# Side-chain swaps in a nanobody against a WYL domain protein

The target was a WYL domain-containing protein from Planctomycetia, possibly one domain of a longer chain. Its site combined hydrophobic strand residues, an adjoining helix and a charged loop.

Target sequence: MRQLIQRAIRQSDDLVLVFDYQDSKGAVTRRVVSAVRFLAADRFLALCLSREEPRQFYLARCQNMRLDWANNFVMPVPMAG

Starting nanobody: QVQLQESGGGLVQAGGSLRLSCAASGRTFSINLMGWYRQAPGKEREFVATIARAGLTVYADSVKGRFTISRDNAKNTVYLQMNSLKPEDTAVYYCAAIRRNTSPSDSTFRDAYDYWGQGTQVTVSS

Here is the predicted structure of the unmutated complex.
């Protein structure tokens, strides 16, 4: 897991992380993030598509993490929801 | 060491448009996130929009559908197109940037922004 995050940070021009994240209430949701940096040994900062600001993610709450091409998730023109 | 310079602020009537620019200079290859914050007199600085190097964008709910952030990585410049401006959008707009780092650090979430511009005033008259 840690090495995937490090790679996503180093290659943030091209790569995002995709993972399942368990929030503090136990709900699990799929996240697509642009990884920015580690905040501590146990957590990292990333920009999540579904959130307003960069957010912290605890490594222990991430599951099924993989890299993906950022171009698969970039929207060149915002669409009405 | 990065410097951020905002431009494009000014006075505009409600319903009007402005385009802000933020040029980054110096050691810019390490910058991942660039974005915009704003601060009205007597209020806390608030999030407006952020764009990652790969082009992923996030907006505050109060500006969705009206503001568009874009980025030219070759010029290390971000833009904020502000349409349908309201008096409530009156503020000093600050460019901000977060550098990437693969090592654990002691920074808190609120200390994650490494660089800030001096700000550009946007005034929307009714």
């Amino acid at each position: 897991m840690r090495q995937l995050i490090q790679r996503a940070i180093r290659q943030s021009d091209d790569l995002v992380l995709v993972f399942d994240y368990q929030d503090s209430k136990g709900a699990v949701t799929r996240r697509v993030v642009s990884a920015v940096r580690f905040l501590a040994a146990d957590r990292f900062l990333a920009l999540c598509l579904s959130r307003e600001e960069p957010r912290q993610f605890y490594l222990a709450r991430c599951q099924n993490m993989r890299l993906d091409w950022a171009n698969n998730f970039v929207m060149p023109v915002p669409m009405a929801g | 060491q990065v410097q951020l310079q905002e431009s494009g602020g000014g006075l505009v009537q409600a319903g009007g448009s402005l385009r802000l620019s933020c040029a980054a200079s110096g050691r810019t290859f390490s910058i991942n996130l660039m974005g915009w914050y704003r601060q009205a007199p007597g209020k806390e600085r608030e999030f407006v929009a952020t764009i990652a190097r790969a082009g992923l964008t996030v907006y505050a709910d109060s500006v969705k559908g009206r503001f568009t952030i874009s980025r030219d990585n070759a010029k290390n410049t971000v833009y904020l197109q502000m349409n349908s401006l309201k008096p409530e959008d009156t503020a000093v707009y600050y460019c901000a940037a977060i550098r990437r780092n693969t090592s654990p650090s002691d920074s808190t979430f609120r200390d994650a922004y490494d660089y800030w511009g001096q700000g550009t005033q946007v005034t929307v008259s009714s």

All structures and binding outcomes here were computed, not measured. Numbering runs sequentially along each chain, without an antibody scheme, and residues are the binder's unless assigned to the target.

At the outset, CDR1 and CDR2 covered target Val36, Leu47 and Leu49, while CDR3 reached from the helix at target Ile9 across to target Arg37 and Leu45. Each step modified the parent sequence, meaning the best design up to that point.

## T50E and T102I

Thr50 rested against target Leu47, and Thr102 against target Gln6 and Ile9. Carrying T50E and T102I, the complex was predicted to be less stable than with the parent sequence, and the pair was dropped. No reliable pose emerged. A carboxylate beside a leucine could be costly, but neither swap was tested alone.

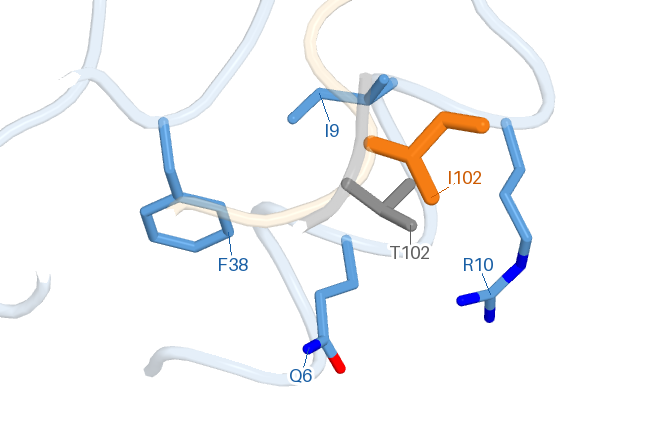
T102I overlaid on the parent pose near target Gln6, Ile9, Arg10 and Phe38, with the old side chain gray, the new one orange and target residues blue. The close-ups each come from a single predicted structure, whose polar contacts are dashed; the discussion ignores those that don't recur across predictions.

## R53Y and A54Y

The binder was changed by R53Y and A54Y. Arg53 had formed a salt bridge with target Asp13, while Ala54 only grazed target Ser12, Asp13, Ala70 and Val74. What followed was a predicted impairment of binding, so the parent sequence stayed. The variant could not be placed with confidence; losing the charge pair or crowding in two rings might have been responsible.

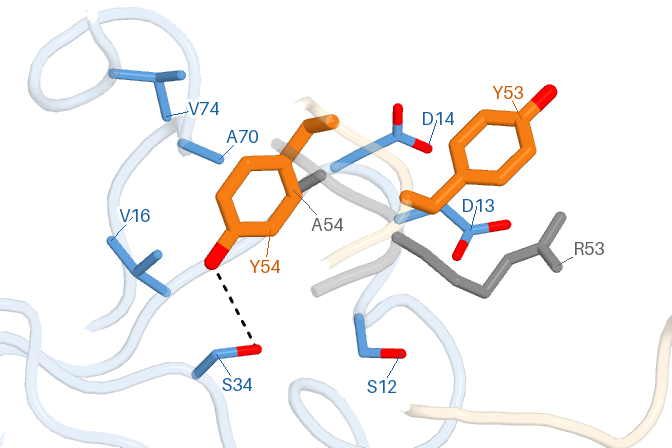
R53Y and A54Y with target Ser12, Asp13, Ala70 and Val74.

## Y59E and F109M

Tyr59 brushed target Glu52, and Phe109 lay on target Leu45, Pro54 and Arg55. Y59E with F109M was a predicted gain for binding, and both entered the parent sequence.

Met109 exchanged target Pro54 for Leu39 and Gln56, keeping its other partners, while Glu59 just reached target Arg51. Elsewhere, Thr50 and Ala54 gained packing, Arg100 lost target Ile9 and Ser12, and Ala112 lost its hydrogen bond to target Arg37. Flexible methionine may have fitted the patch better, or glutamate may have suited the nearby arginine; the credit could not be divided.

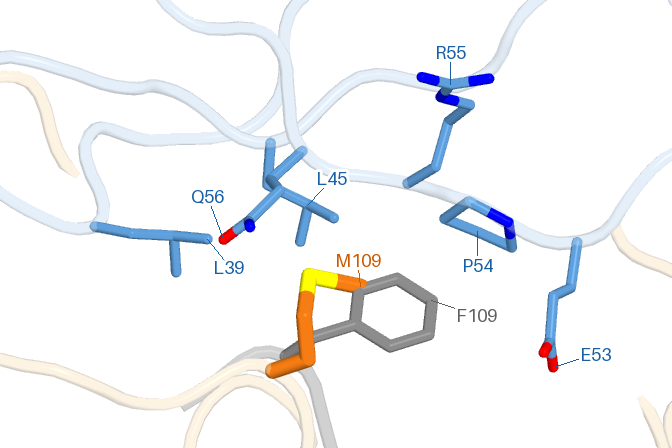
F109M among target Leu39, Leu45, Pro54, Arg55 and Gln56.

## L56N and S107A

L56N replaced a leucine touching target Val16, Leu49 and Val74. S107A replaced a serine that leaned on target Leu39 and hydrogen-bonded through its backbone to target Leu39 and Arg43. The prediction classed this mutant as strongly affinity-reducing, and it was set aside. It had no dependable pose. Since alanine can make the same backbone bonds, suspicion fell more on the polar amide in a hydrophobic patch.

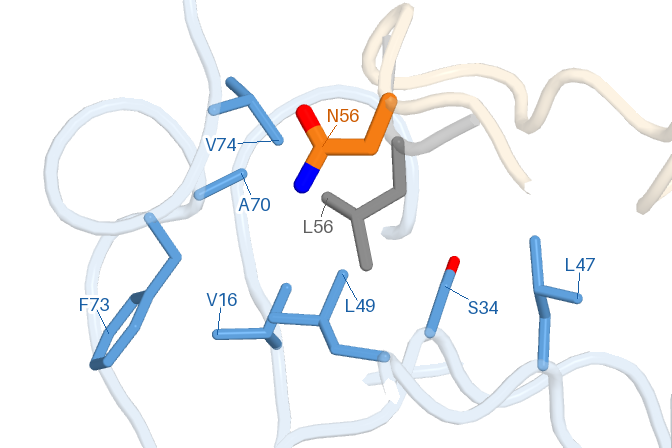
L56N overlaid on the parent pose near target Val16, Leu47, Leu49 and Val74.

## S107V

This step changed only Ser107, the backbone partner of target Leu39 and Arg43. Predicted binding with S107V improved, and the swap was kept.

Valine retained both backbone bonds, though not the packing on target Leu39 in this model. Phe47 gained target Pro54, Arg53 gained target Ser12, and Asn32 traded a hydrogen bond to target Ala35 for one to Ile9; Tyr37 and Ala54 lost contacts. The local contacts did not explain the gain, but a β-branched residue may have steadied the extended backbone needed for pairing.

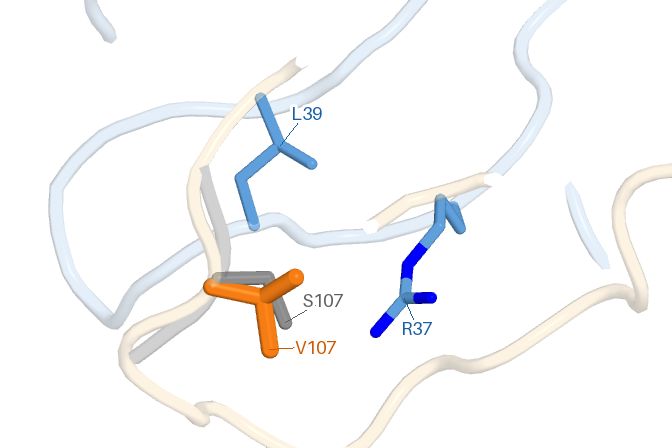
S107V beside target Arg37 and Leu39.

## L56V

Leu56 now sat against target Leu49 and Val74. Carrying L56V, the modelled complex appeared about as stable as with the parent sequence, which was retained. Valine touched target Leu47 and Leu49, apparently trading one hydrophobic contact for a comparable one.

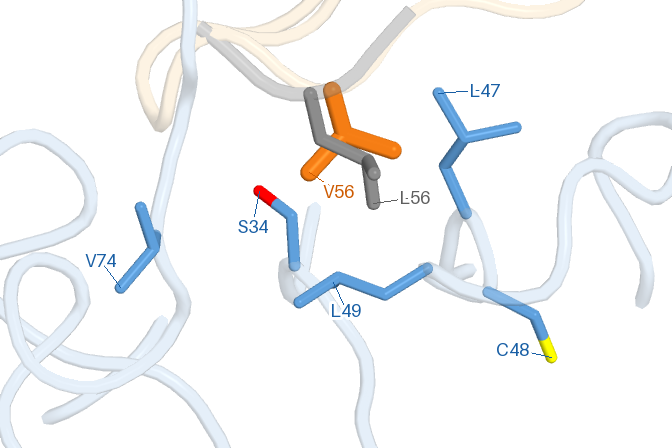
L56V with target Leu47, Leu49 and Val74.

## N32Q

CDR1 was changed by N32Q. Asn32 had hydrogen-bonded to target Ser12 and the backbone of target Ile9 and Val36, also packing against that valine. No net effect on binding was predicted, and asparagine stayed.

Gln32 still touched target Val36 but bonded to the backbone of target Ala35. With nearby contacts both gained and lost, the longer amide seemed to find an equivalent arrangement.

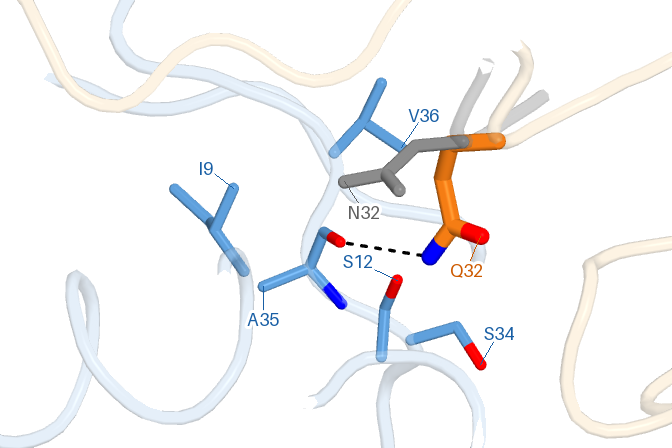
N32Q with target Ile9, Ser12, Ala35 and Val36.

## L56T and A112D

Leu56 contacted target Leu49 and Val74, and the Ala112 backbone was again bonded to target Arg37. L56T with A112D was a large predicted loss for binding, and neither was kept. The pose was uncertain. Valine had been tolerated at 56, so the hydroxyl of similarly shaped threonine was a possible cause, as was the new charge close to Asp114.

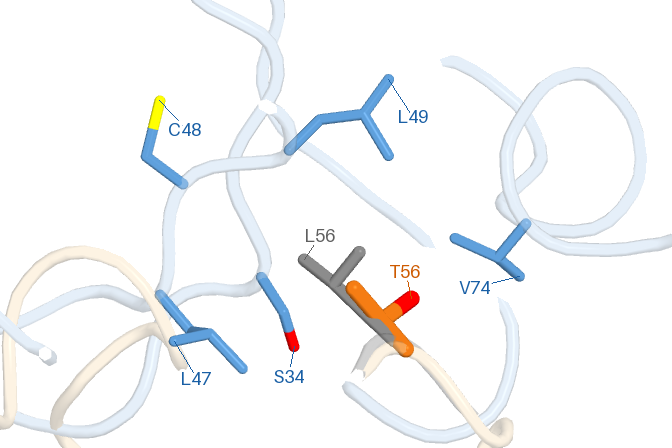
L56T overlaid on the parent pose near target Leu47, Leu49 and Val74.

## M109Q

M109Q replaced the methionine lying among target Leu39, Leu45, Arg55 and Gln56. The mutant was computed to be strongly affinity-reducing and was discarded. No trustworthy pose remained, but glutamine is close to methionine in size, so polarity against the target leucines was the likely problem.

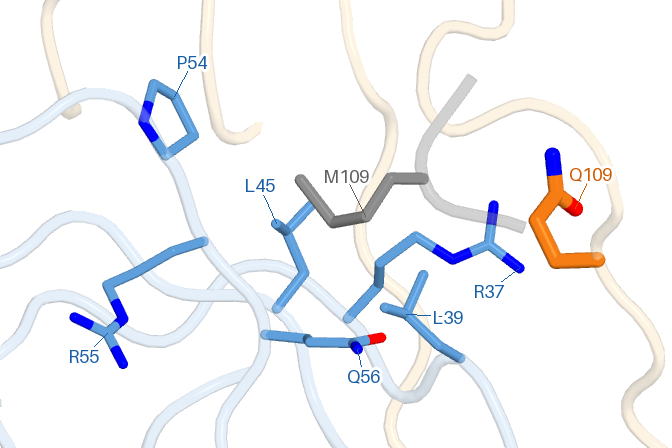
M109Q overlaid on the parent pose near target Leu39, Leu45, Arg55 and Gln56.

## D106G

Asp106 in CDR3 formed a salt bridge with target Arg43. Predicted binding with D106G worsened, so aspartate remained. Glycine made a backbone hydrogen bond with target Leu39, which presumably could not repay the lost charge pair and added loop flexibility.

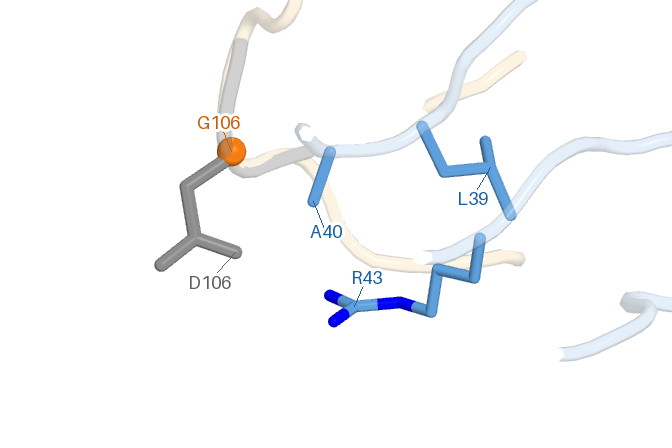
D106G with target Leu39, Ala40 and Arg43.

## L56F and D106E

These swaps enlarged Leu56, on target Leu49 and Val74, and Asp106, paired with target Arg43. Carrying L56F and D106E, the complex was predicted to be about as stable as before, and the parent sequence stood.

Phe56 spread onto further target residues, including Val16, Val32, Leu47 and Phe73, and Glu106 preserved the salt bridge. However, Val107 and Ala112 lost their backbone bonds to target Arg43 and Arg37, respectively, perhaps offsetting the broader packing.

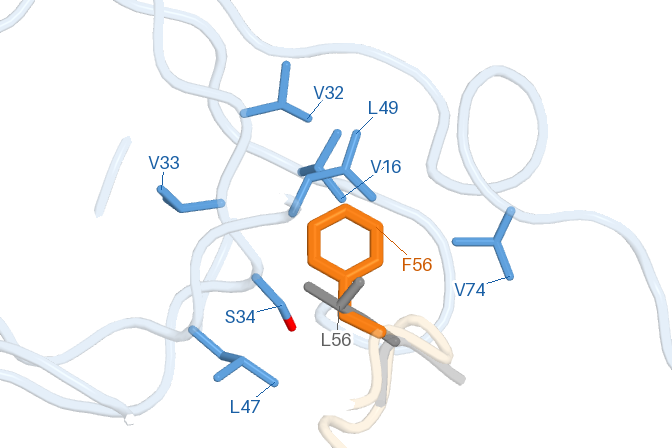
L56F among target Val16, Val32, Leu47, Leu49 and Val74.

## V58A and R100A

The binder was changed by V58A and R100A. Val58 had touched target Leu47, Arg51 and Glu52, and Arg100 had bonded to the backbone of target Arg10. What followed was a predicted enhancement of binding, and both swaps were carried forward.

Ala58 stayed against target Arg51 and Glu52, while Ala100 only skimmed target Ile9 and Val36. Target Arg51 gained a hydrogen bond from Thr57 and a salt bridge with Glu59. Less bulk at 58 may have let CDR2 settle, and removing Arg100 may have eased repulsion from the target's arginines, but the effects were not separated.

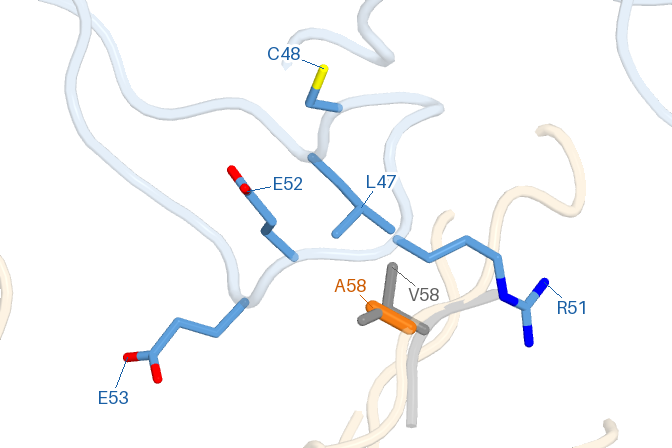
V58A beside target Leu47, Arg51 and Glu52.

## R99F

Arg99 made only glancing contact with target Val36 and Arg37. R99F was a predicted loss for binding and was not adopted. Phenylalanine touched the same residues just as lightly, so the contacts offered no explanation.

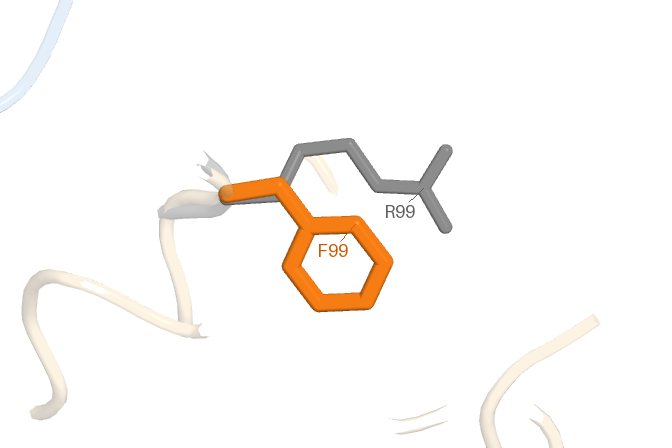
R99F, with no target residue close enough to be drawn.

## N32L and L33F

N32L replaced the amide bonded to target Ile9, Ser12 and Val36, and L33F enlarged a leucine resting on target Val36, Leu47 and Pro54. The predicted classification was strongly affinity-reducing, leaving the parent sequence unchanged. No convincing pose was found. Leucine cannot make side-chain hydrogen bonds, and the ring at 33 may have been too bulky; either could have mattered.

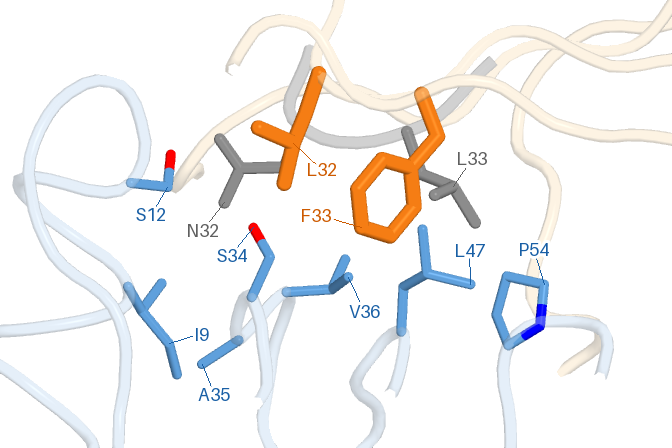
N32L and L33F with target Ile9, Ser12, Val36, Leu47 and Pro54.

## A52M and I98D

Ala52 sat against target Leu47, and Ile98 against target Val36 and Arg37. Predicted binding with A52M and I98D worsened sharply, and both were dropped. The binder's placement was unresolved. Methionine may have overfilled a small space, or aspartate may have been poorly solvated beside the target valine despite the neighbouring arginine.

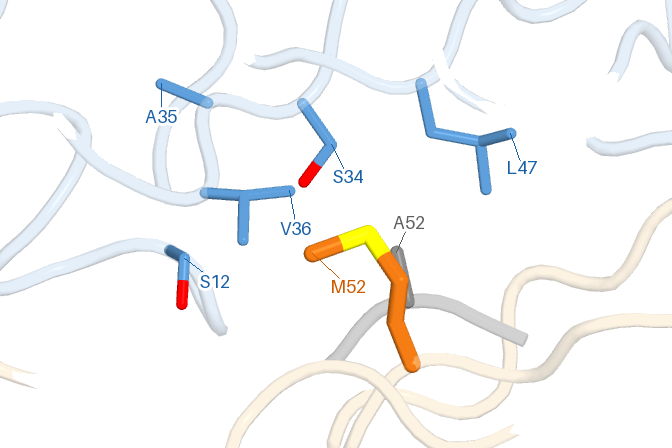
A52M with target Ser34, Val36 and Leu47.

## S103L and M109K

Ser103 scarcely met target Phe38, while Met109 lay on target Leu39, Leu45, Arg55 and Gln56. Carrying S103L and M109K, the modelled complex appeared far less stable than with the parent sequence, which was kept. There was no reliable pose. Lysine near the target's leucines and Arg55 was a plausible cause, in keeping with M109Q, although S103L could have contributed.

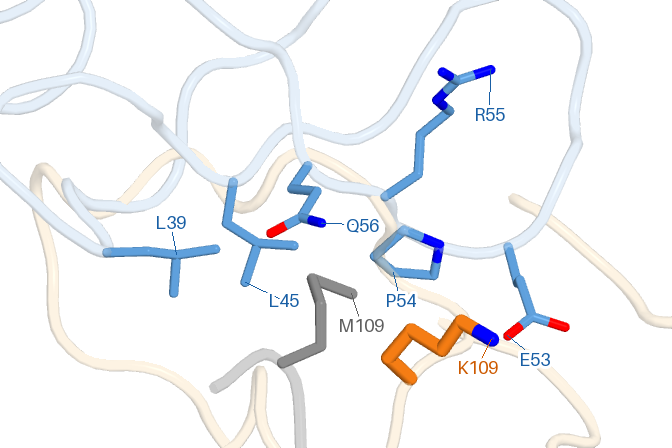
M109K overlaid on the parent pose near target Leu39, Leu45 and Arg55.

## V58A, Y59E, R100A, S107V and F109M together

The best design carried these five swaps. It was predicted to bind far better than the start, with a confidently modelled interface.

Final sequence: QVQLQESGGGLVQAGGSLRLSCAASGRTFSINLMGWYRQAPGKEREFVATIARAGLTAEADSVKGRFTISRDNAKNTVYLQMNSLKPEDTAVYYCAAIRANTSPSDVTMRDAYDYWGQGTQVTVSS

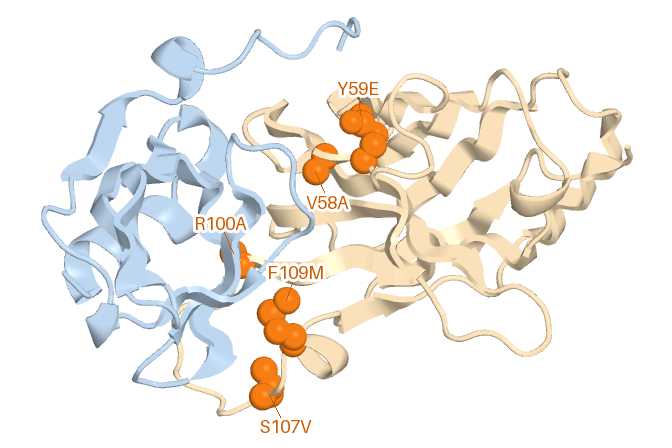
The final complex, with the target pale blue, the binder pale orange and side chains differing from the start as orange spheres.

## What this target wants from a binder

The predictions favored nonpolar side chains over the target's hydrophobic surface: Met109 on target Leu39 and Leu45, and Leu33, Ala52 and Ile98 around target Val36 and Leu47. Position 56 accommodated leucine, valine or, alongside D106E, phenylalanine, with no evident reward for size.

Around that core, they favored an amide at 32, valine at 107 with its backbone paired to target Leu39, and an acid at 106 for target Arg43. Glu59 and Asp114 likewise met target Arg51 and Arg37, and alanines at 58 and 100 were favored as a pair.

The clearest things to avoid, each isolated by a single swap, were a polar residue at 109, glycine in place of the acid at 106, and phenylalanine at 99. Paired swaps argued more tentatively against polarity at 56, acids at 50, 98 or 112, losing Arg53 or the amide at 32, and extra bulk at 33, 52 or 54.